User: The target is pyridoxamine 5'-phosphate oxidase from Bacillota.

Target sequence: MNTFESADALLTQQLGSDVIIALATRTEDGVNVRTVDGYYKNGSIYVVTYEASHKMQEIKADRHVAVCKDLMCAQGIGINLGSPRLAHNKALREELKEVFSAFYDRHVNEDDPLTCILEIQLTNAVAFSKDTKYRIDFINKTATAAPFVNDIVE

Starting minibinder sequence: MTFDIENSKDPFFRRVMDPYRDPARRFARENGLGPKLTLDEMRRFTNETLAPIDPALAADMQHRLLQFS

The predicted pose of the binder on its target:
């Protein structure tokens, strides 16, 4: 595996399920942040959400976003994929129902036209394994790896 | 966006309001609010009124309300 493939595998291991993450969005005068359920796949993080939400209105105005989970942090752009019911979302919807099965059937009202899938297309990230720090460029599909020592132990 | 104590077409919010509509009306009355709560008011109702009565449903409501943040 090249370094980018190793970094993608690490992110898939850490975030390739229903994972609670922080999502930051831009506003006219600052930044808002909130918790979302996210799912990492192939350089994107997916969220099932609501078009009238603060996050989606803020992303509509400025698509640049940031996320973090533990030591991992990333930047990207938010894209509203529309309703899970849209034909082009059929395969993604089935996958998200499985990944988010802890809440999807109970919380997600697919008959509401404002229910939507948010795709956060990552542009760059920093991620950490036990002994390695990865710096990832999703645009160029490159990454660097360096030794990482967690100095908090002391 | 608002959350209607009296009428909701959303299955989850109806499931919360059907058994707890009177506590929600009391919360609104005590705070000078109408029957349509904002997101922040709904969070407040959940934390202050619902959680003491039904802590599991309150936790589920807090998770549901993430979709609107």
């Amino acid at each position: 595996m090249n370094t980018f493939e190793s970094a993608d595998a690490l992110l898939t291991q850490q975030l390739g399920s229903d994972v609670i993450i922080a999502l930051a969005t831009r506003t006219e005068d600052g930044v808002n942040v909130r918790t979302v359920d996210g799912y990492y796949k192939n350089g994107s993080i997916y969220v099932v959400t609501y078009e009238a939400s603060h996050k989606m209105q803020e992303i509509k105005a400025d698509r640049h976003v940031a996320v973090c989970k533990d030591l991992m942090c990333a930047q990207g752009i938010g894209i509203n994929l529309g309703s899970p019911r849209l034909a082009h979302n059929k395969a993604l919807r089935e996958e998200l129902k499985e990944v988010f099965s802890a809440f999807y059937d109970r919380h997600v009202n697919e008959d509401d036209p404002l229910t939507c899938i948010l795709e956060i297309q990552l542009t760059n990230a920093v991620a950490f394994s036990k002994d390695t720090k990865y710096r990832i460029d999703f645009i160029n599909k490159t990454a660097t790896a360096a030794p990482f020592v967690n100095d908090i132990v002391e | 966006m608002t959350f209607d104590i009296e009428n909701s077409k959303d299955p989850f919010f109806r499931r919360v309001m059907d058994p707890y509509r009177d506590p929600a009306r009391r919360f609104a009355r005590e705070n000078g609010l109408g029957p349509k709560l904002t997101l922040d008011e709904m969070r407040r109702f959940t934390n202050e009124t619902l959680a003491p009565i039904d802590p599991a449903l309150a936790a589920d409501m807090q998770h549901r309300l993430l979709q609107f943040s």

Model: All structures and binding effects here are computational predictions, with no experimental measurements behind them.

User: Does Q to I at position 67 of the binder weaken or strengthen predicted binding?

Model: It weakens it in the prediction. Q67, in the binder's fourth helix, hydrogen bonds through its backbone to the target's T49 and K55. Isoleucine keeps those bonds and adds nonpolar contact with target T49 and H107, but the binder's H63 loses its hydrogen bond to H107. That loss may offset the new packing here. The starting sequence remains the working design.

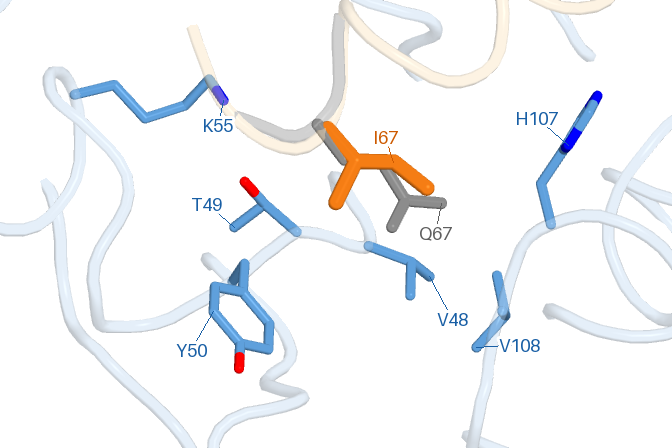
Q to I at position 67, with the old side chain gray, the new one orange, and target residues including T49, K55 and H107 blue. Here and below, any dashes link polar atoms that lie close in one sampled model; the text goes by what most predictions agree on, which may be fewer bonds.

User: I need a binder at least as good as the working design. Does F to Y at position 12 clear that bar?

Model: Yes, it is predicted to surpass it. F12, in the first helix, lies against the target's R106 and H107. Tyrosine keeps the H107 contact, though not R106 in this model, and the binder's Q67 gains a hydrogen bond to the H107 backbone. A ring with a polar tip may suit this polar patch, although the hydroxyl shows no bond of its own to the target. Y12 enters the working design.

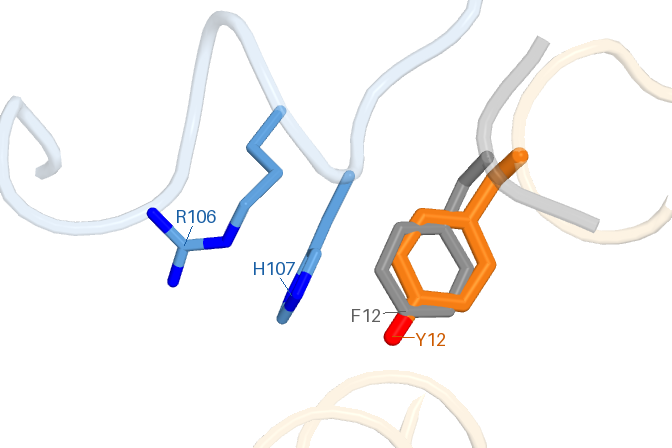
F to Y at position 12, beside target R106 and H107.

User: With Y12 in place, does predicted binding go down after Q to I at position 67?

Model: No, this time it goes up. Isoleucine again keeps the backbone bonds to target T49 and K55 and settles against T49 and H107. Glutamine's new bond to the H107 backbone disappears, as does the bond from binder H63 to H107. These contacts don't explain the reversal, but the same substitution can evidently fare differently on another background. I67 is carried forward with Y12.

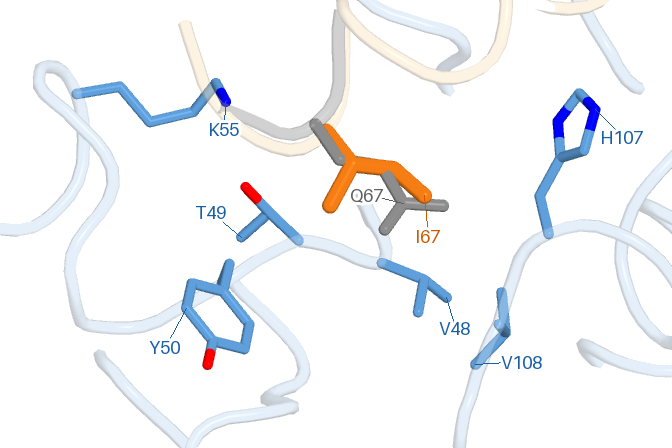
Q to I at position 67, near target T49, K55 and H107.

User: What happens to binding if we go with L to I at position 66?

Model: Predicted binding gets weaker. L66, in the fourth helix, rests on T35 in a target strand. Isoleucine touches the target's V36 instead. Its backbone bond to target K55 survives, and binder S69 gains another to K55. Branching closer to the backbone probably makes isoleucine a poorer fit for T35, so L66 stays.

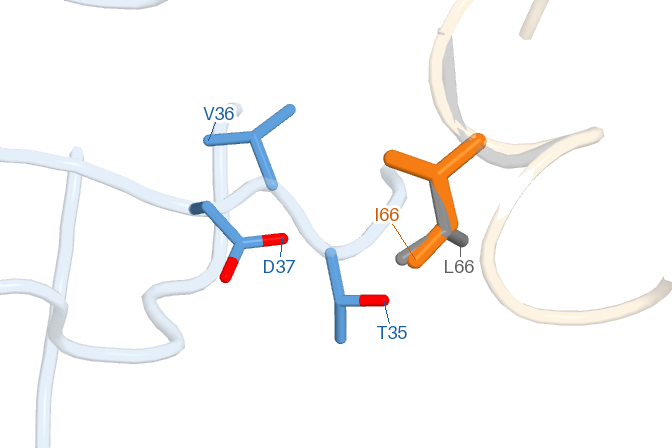
L to I at position 66, with target T35, V36 and D37.

User: Is the binder worse than the working design after F to R at position 68?

Model: Yes, it is predicted to bind far worse. F68, at the end of the fourth helix, sets its ring against the target's Y50 and shares a backbone hydrogen bond with target H54. With arginine, the binder cannot be placed reliably, so there are no new contacts to interpret. A flexible, charged chain is probably a poor replacement for ring-to-ring packing. F68 stays.

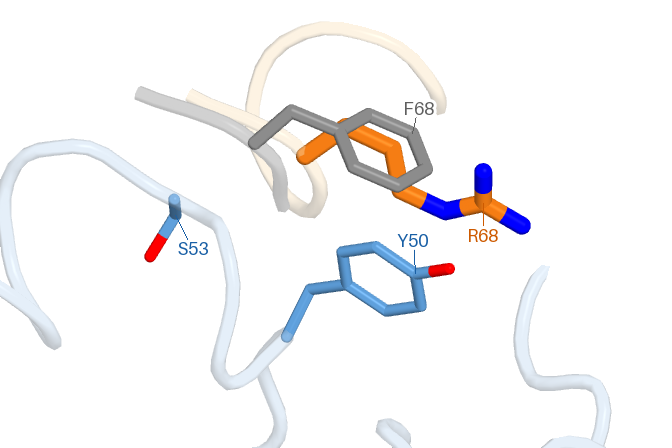
F to R at position 68, next to target Y50 and S53.

User: Does D to N at position 60 weaken or strengthen binding?

Model: It greatly weakens predicted binding. D60, in the fourth helix, touches the target's R106 and H107, forming a salt bridge with the arginine and a hydrogen bond with the histidine. The variant has no dependable bound arrangement. Asparagine is about the same size but neutral, which suggests that the charge pairing with R106 is essential. D60 is kept.

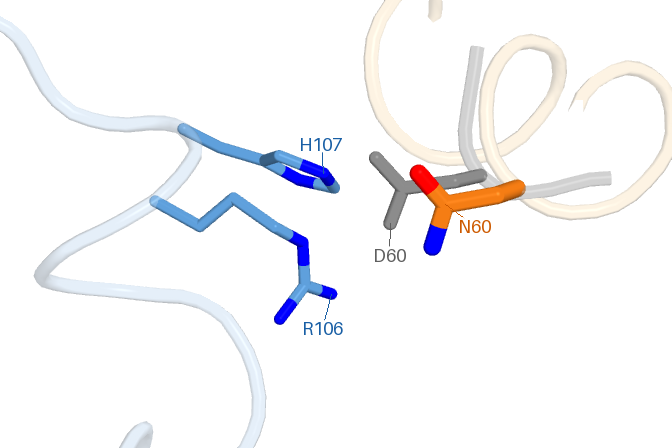
D to N at position 60, with the variant laid onto the earlier design's pose beside target R106 and H107.

User: Is the variant with R to W at position 15 at least as good as the working design?

Model: Yes, it roughly matches it in the prediction. R15, in the first helix, only grazes the target's R106, and tryptophan makes no consistent contact with the target. Removing a positive charge near another might seem helpful, but the two are probably too loosely associated for it to matter. With no gain, R15 stays.

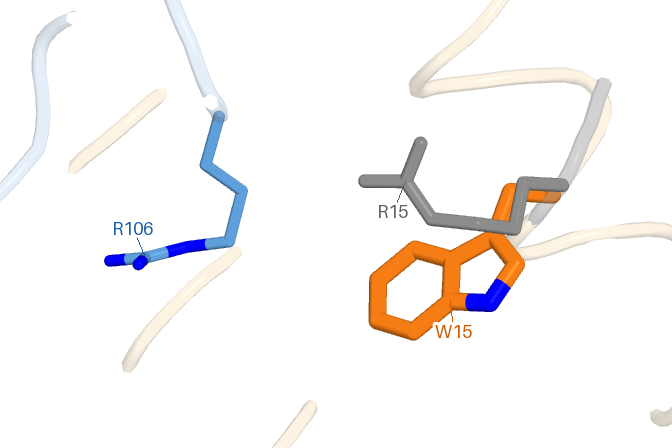
R to W at position 15, near target R106.

User: After R to K at position 15, does binding go down?

Model: No, predicted binding stays level. Lysine preserves the positive charge but gives up arginine's faint contact with target R106, finding no lasting partner in its place. That contact seems to contribute little, and the working design is unchanged.

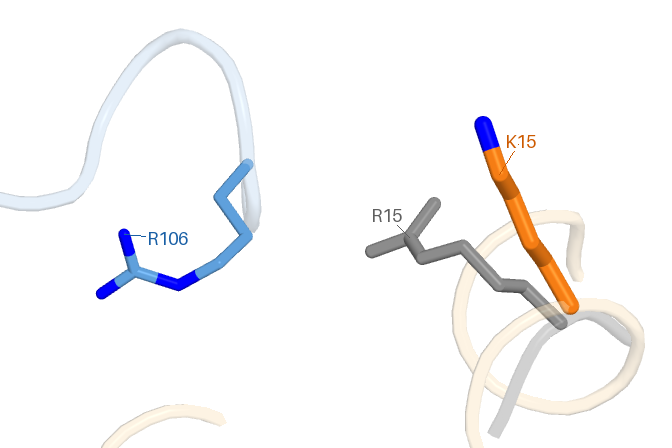
R to K at position 15, with target R106.

User: What happens if we go with D to N at position 10?

Model: Predicted binding gets much weaker. D10 sits in a binder loop and just brushes N109 in a target loop, yet with asparagine the placement of the binder becomes uncertain. So slight a contact doesn't explain the drop. Aspartates often stabilize the start of a helix, so this one might support the binder's own shape, but that is conjecture. D10 stays.

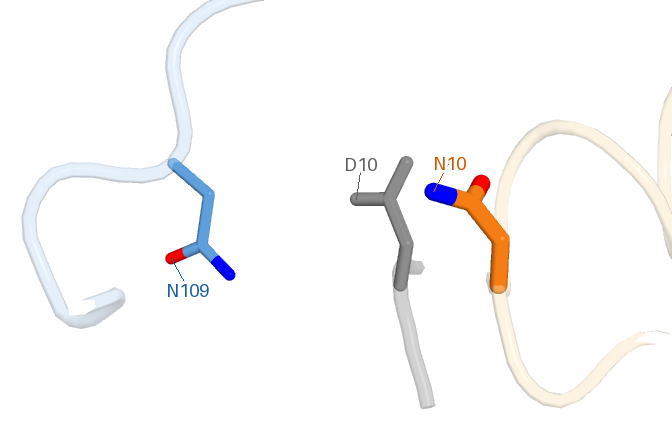
D to N at position 10, near target N109.

User: Does R to K at position 64 make this a worse binder than the working design?

Model: No, it is predicted to bind better. R64, in the fourth helix, lies along the target's H107 and hydrogen bonds to its backbone. Lysine does both too, while binder D60 loses its packing against H107. The slimmer charged tip may fit more comfortably, though the contacts show no clear reason for the gain. K64 joins Y12 and I67 in the working design.

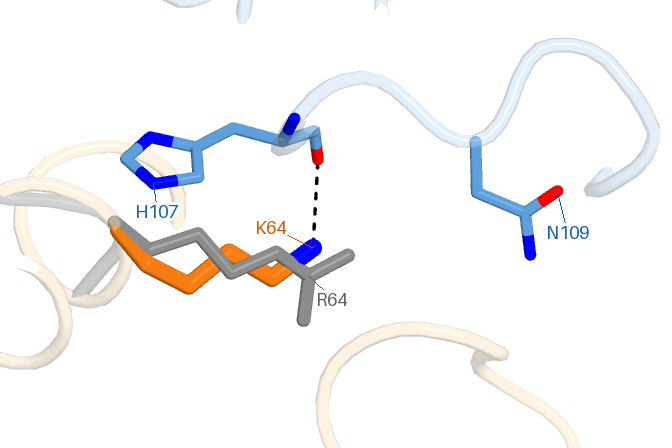
R to K at position 64, beside target H107 and N109.

User: Does K to A at position 64 weaken or strengthen binding?

Model: It weakens predicted binding. Alanine still touches the target's H107, but its methyl group cannot replace lysine's hydrogen bond to that residue's backbone. The backbone bond between binder F68 and target H54 also goes, suggesting that position 64 helps seat the end of the helix. K64 stays.

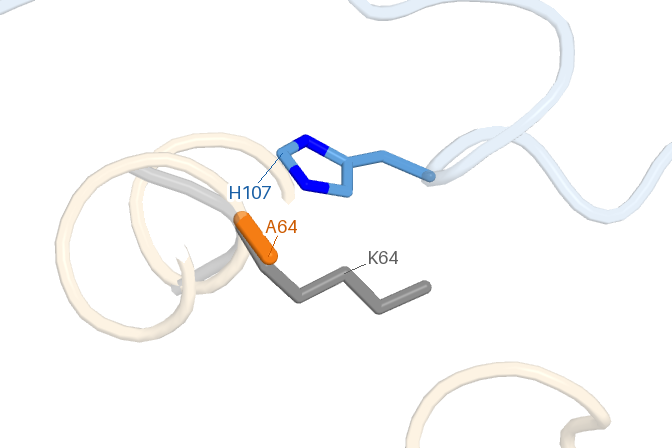
K to A at position 64, against target H107.

User: Does N in that spot, K to N at position 64, at least match the working design?

Model: No, it falls short in the prediction. Like alanine, asparagine keeps contact with target H107 but loses the bond to its backbone, and binder F68 again loses its bond to target H54. Asparagine can donate hydrogen bonds, so polarity alone seems insufficient. The reach or positive charge shared by lysine and arginine probably matters, and K64 is retained.

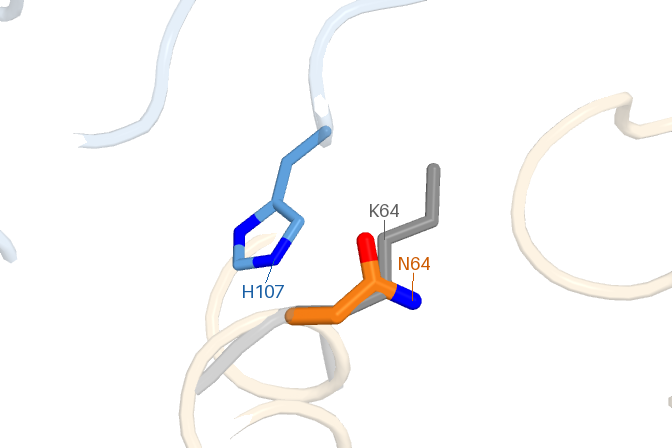
K to N at position 64, against target H107.

User: Does binding drop after L to F at position 66?

Model: No, it is computed to stay about level. Phenylalanine preserves both leucine's contact with target T35 and its backbone bond to target K55. Isoleucine lost T35 and fared worse, so reaching that residue appears to matter more than the exact size of the hydrophobic group. The ring brings no advantage, and L66 stays.

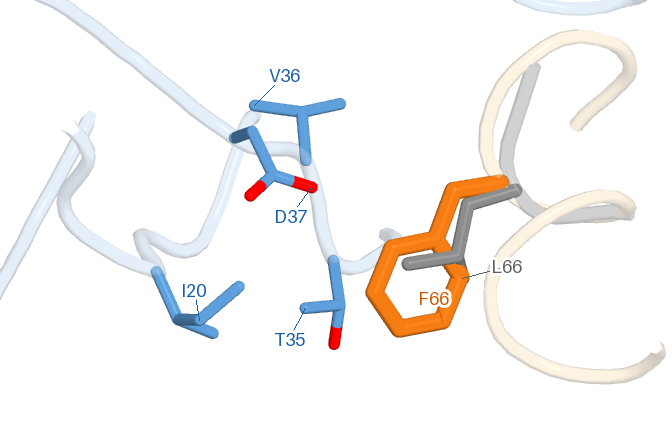
L to F at position 66, with target I20, T35, V36 and D37.

User: What does R to N at position 15 do to binding?

Model: Very little; the prediction is roughly unchanged. Arginine's glancing contact with target R106 goes and asparagine forms no stable replacement, while binder D60 regains its packing against target H107. Aromatic, charged and small polar side chains all perform alike here, as expected at the fringe of an interface. R15 remains.

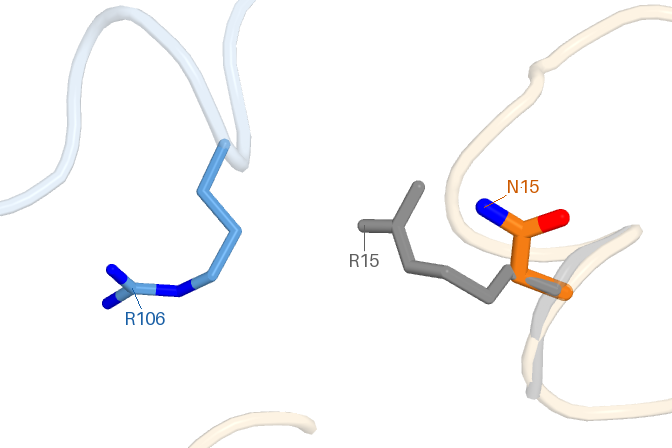
R to N at position 15, near target R106.

User: Now that K64 is present, is the binder worse after D to N at position 10?

Model: Yes, it is again predicted to bind far worse. Aspartate has only marginal contact with target N109, and asparagine again leaves the binder without a reliable position on the target. The repeat supports a need for this negative charge, though the contacts still don't reveal why. D10 is kept.

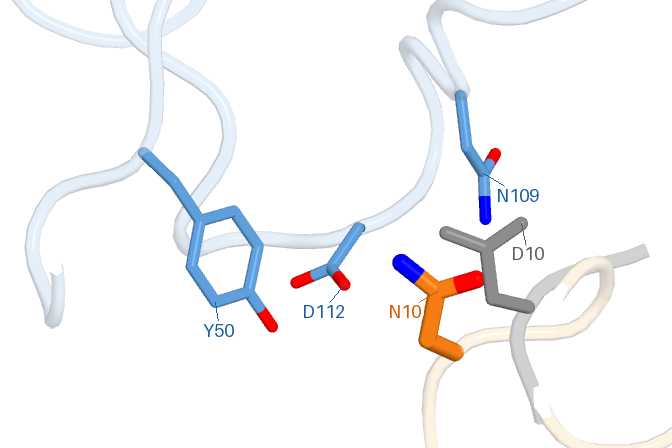
D to N at position 10, with target Y50, N109 and D112.

User: Does F to T at position 68 weaken or strengthen binding?

Model: It sharply weakens predicted binding. Threonine only skims the target's Y50 and S53, losing phenylalanine's packing with Y50 and its backbone bond to target H54. Binder S69 also comes away from target R34. Contacts gained from binder H63 to target H107 and from binder I67 to target F103 don't compensate. Together with the arginine variant, this suggests that Y50 needs a large nonpolar partner. F68 stays.

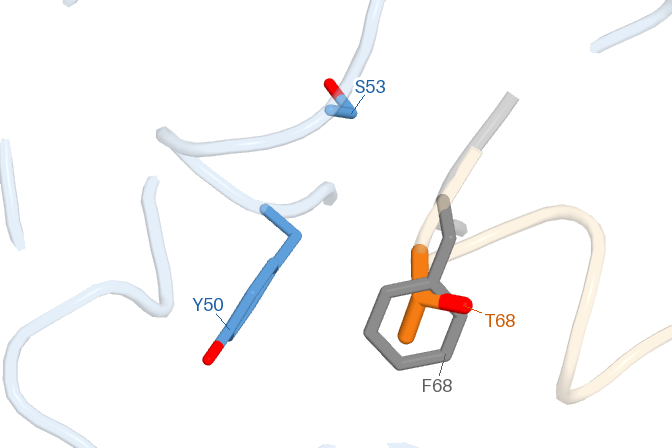
F to T at position 68, next to target Y50 and S53.

User: If I need to at least equal the working design, does Y to L at position 12 clear the bar?

Model: No, it is predicted to fall far short. In the working design, Y12 lies against both R106 and H107 of the target. With leucine, no trustworthy complex emerges. Phenylalanine and tyrosine both support a modelled interface, so a flat aromatic face probably suits these flat side chains in a way that hydrophobicity alone does not. Y12 stays.

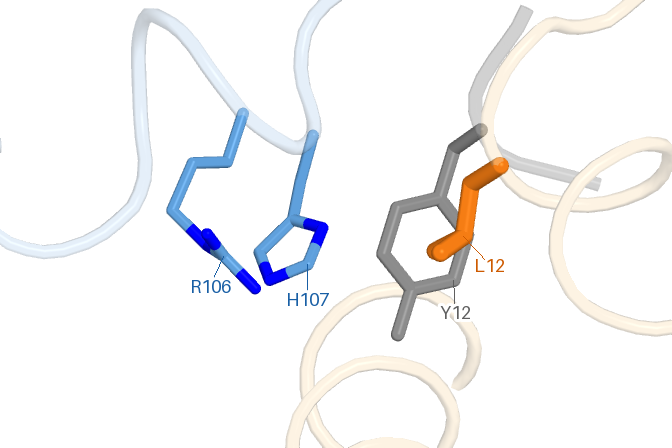
Y to L at position 12, beside target R106 and H107.

User: After I to L at position 67, does binding go down?

Model: No, predicted binding holds about level. Leucine keeps the backbone bonds to target T49 and K55, trades isoleucine's packing against T49 and H107 for target V108, and adds a backbone bond with target Y50. The exchanges seem to balance, so I67 stays.

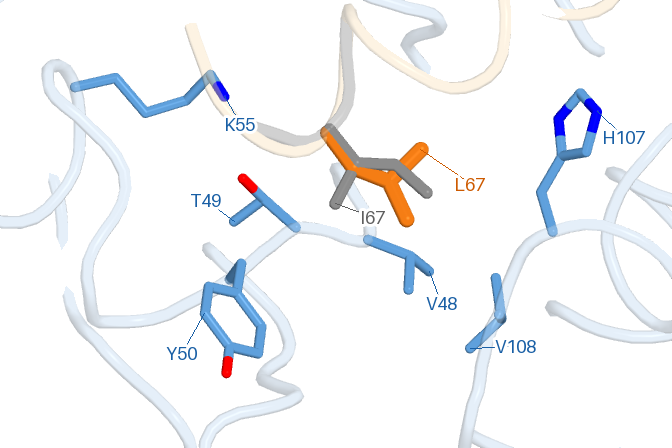
I to L at position 67, among target T49, Y50, K55, H107 and V108.

User: Which design is best overall, and what does this target want from a binder?

Model: The best carries F to Y at position 12, Q to I at position 67 and R to K at position 64. It is predicted to bind far better than the starting design, with a confidently modelled interface.

Final sequence: MTFDIENSKDPYFRRVMDPYRDPARRFARENGLGPKLTLDEMRRFTNETLAPIDPALAADMQHKLLIFS

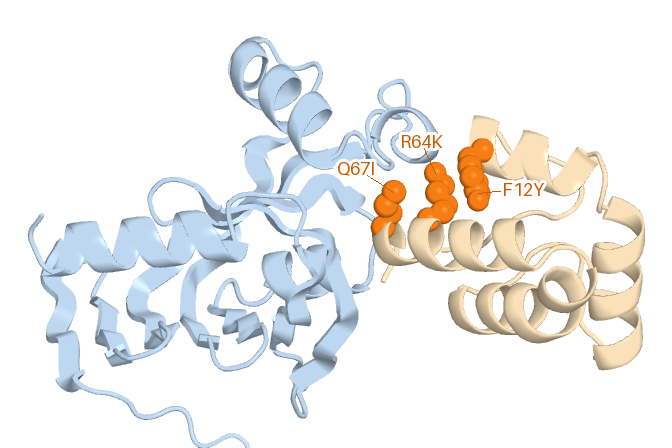
The final complex, with the target pale blue, the binder pale orange, and side chains that differ from the start as orange spheres.

Around the target's R106 and H107, the predictions favor an aromatic ring at binder position 12, preferably tyrosine, an aspartate at 60 for the salt bridge, and a long, positive side chain at 64, preferably lysine, to reach the H107 backbone.

Along the target's strands, they favor leucine or phenylalanine at 66 against T35, isoleucine or leucine at 67, and phenylalanine at 68 against Y50. Isoleucine at 67 helps only once Y12 is present. Backbone bonds from binder residues 66 to 69 hold this end to target T49, H54 and K55. The binder's M1, H63 and S69 also contact the target, but their substitution is untested.

Position 15 tolerates every replacement tried. The predictions argue against isoleucine at 66 and short side chains at 64, and most strongly against losing the ring at 12 or 68 or replacing the aspartate with asparagine at 60 or 10, even though D10 scarcely meets the target.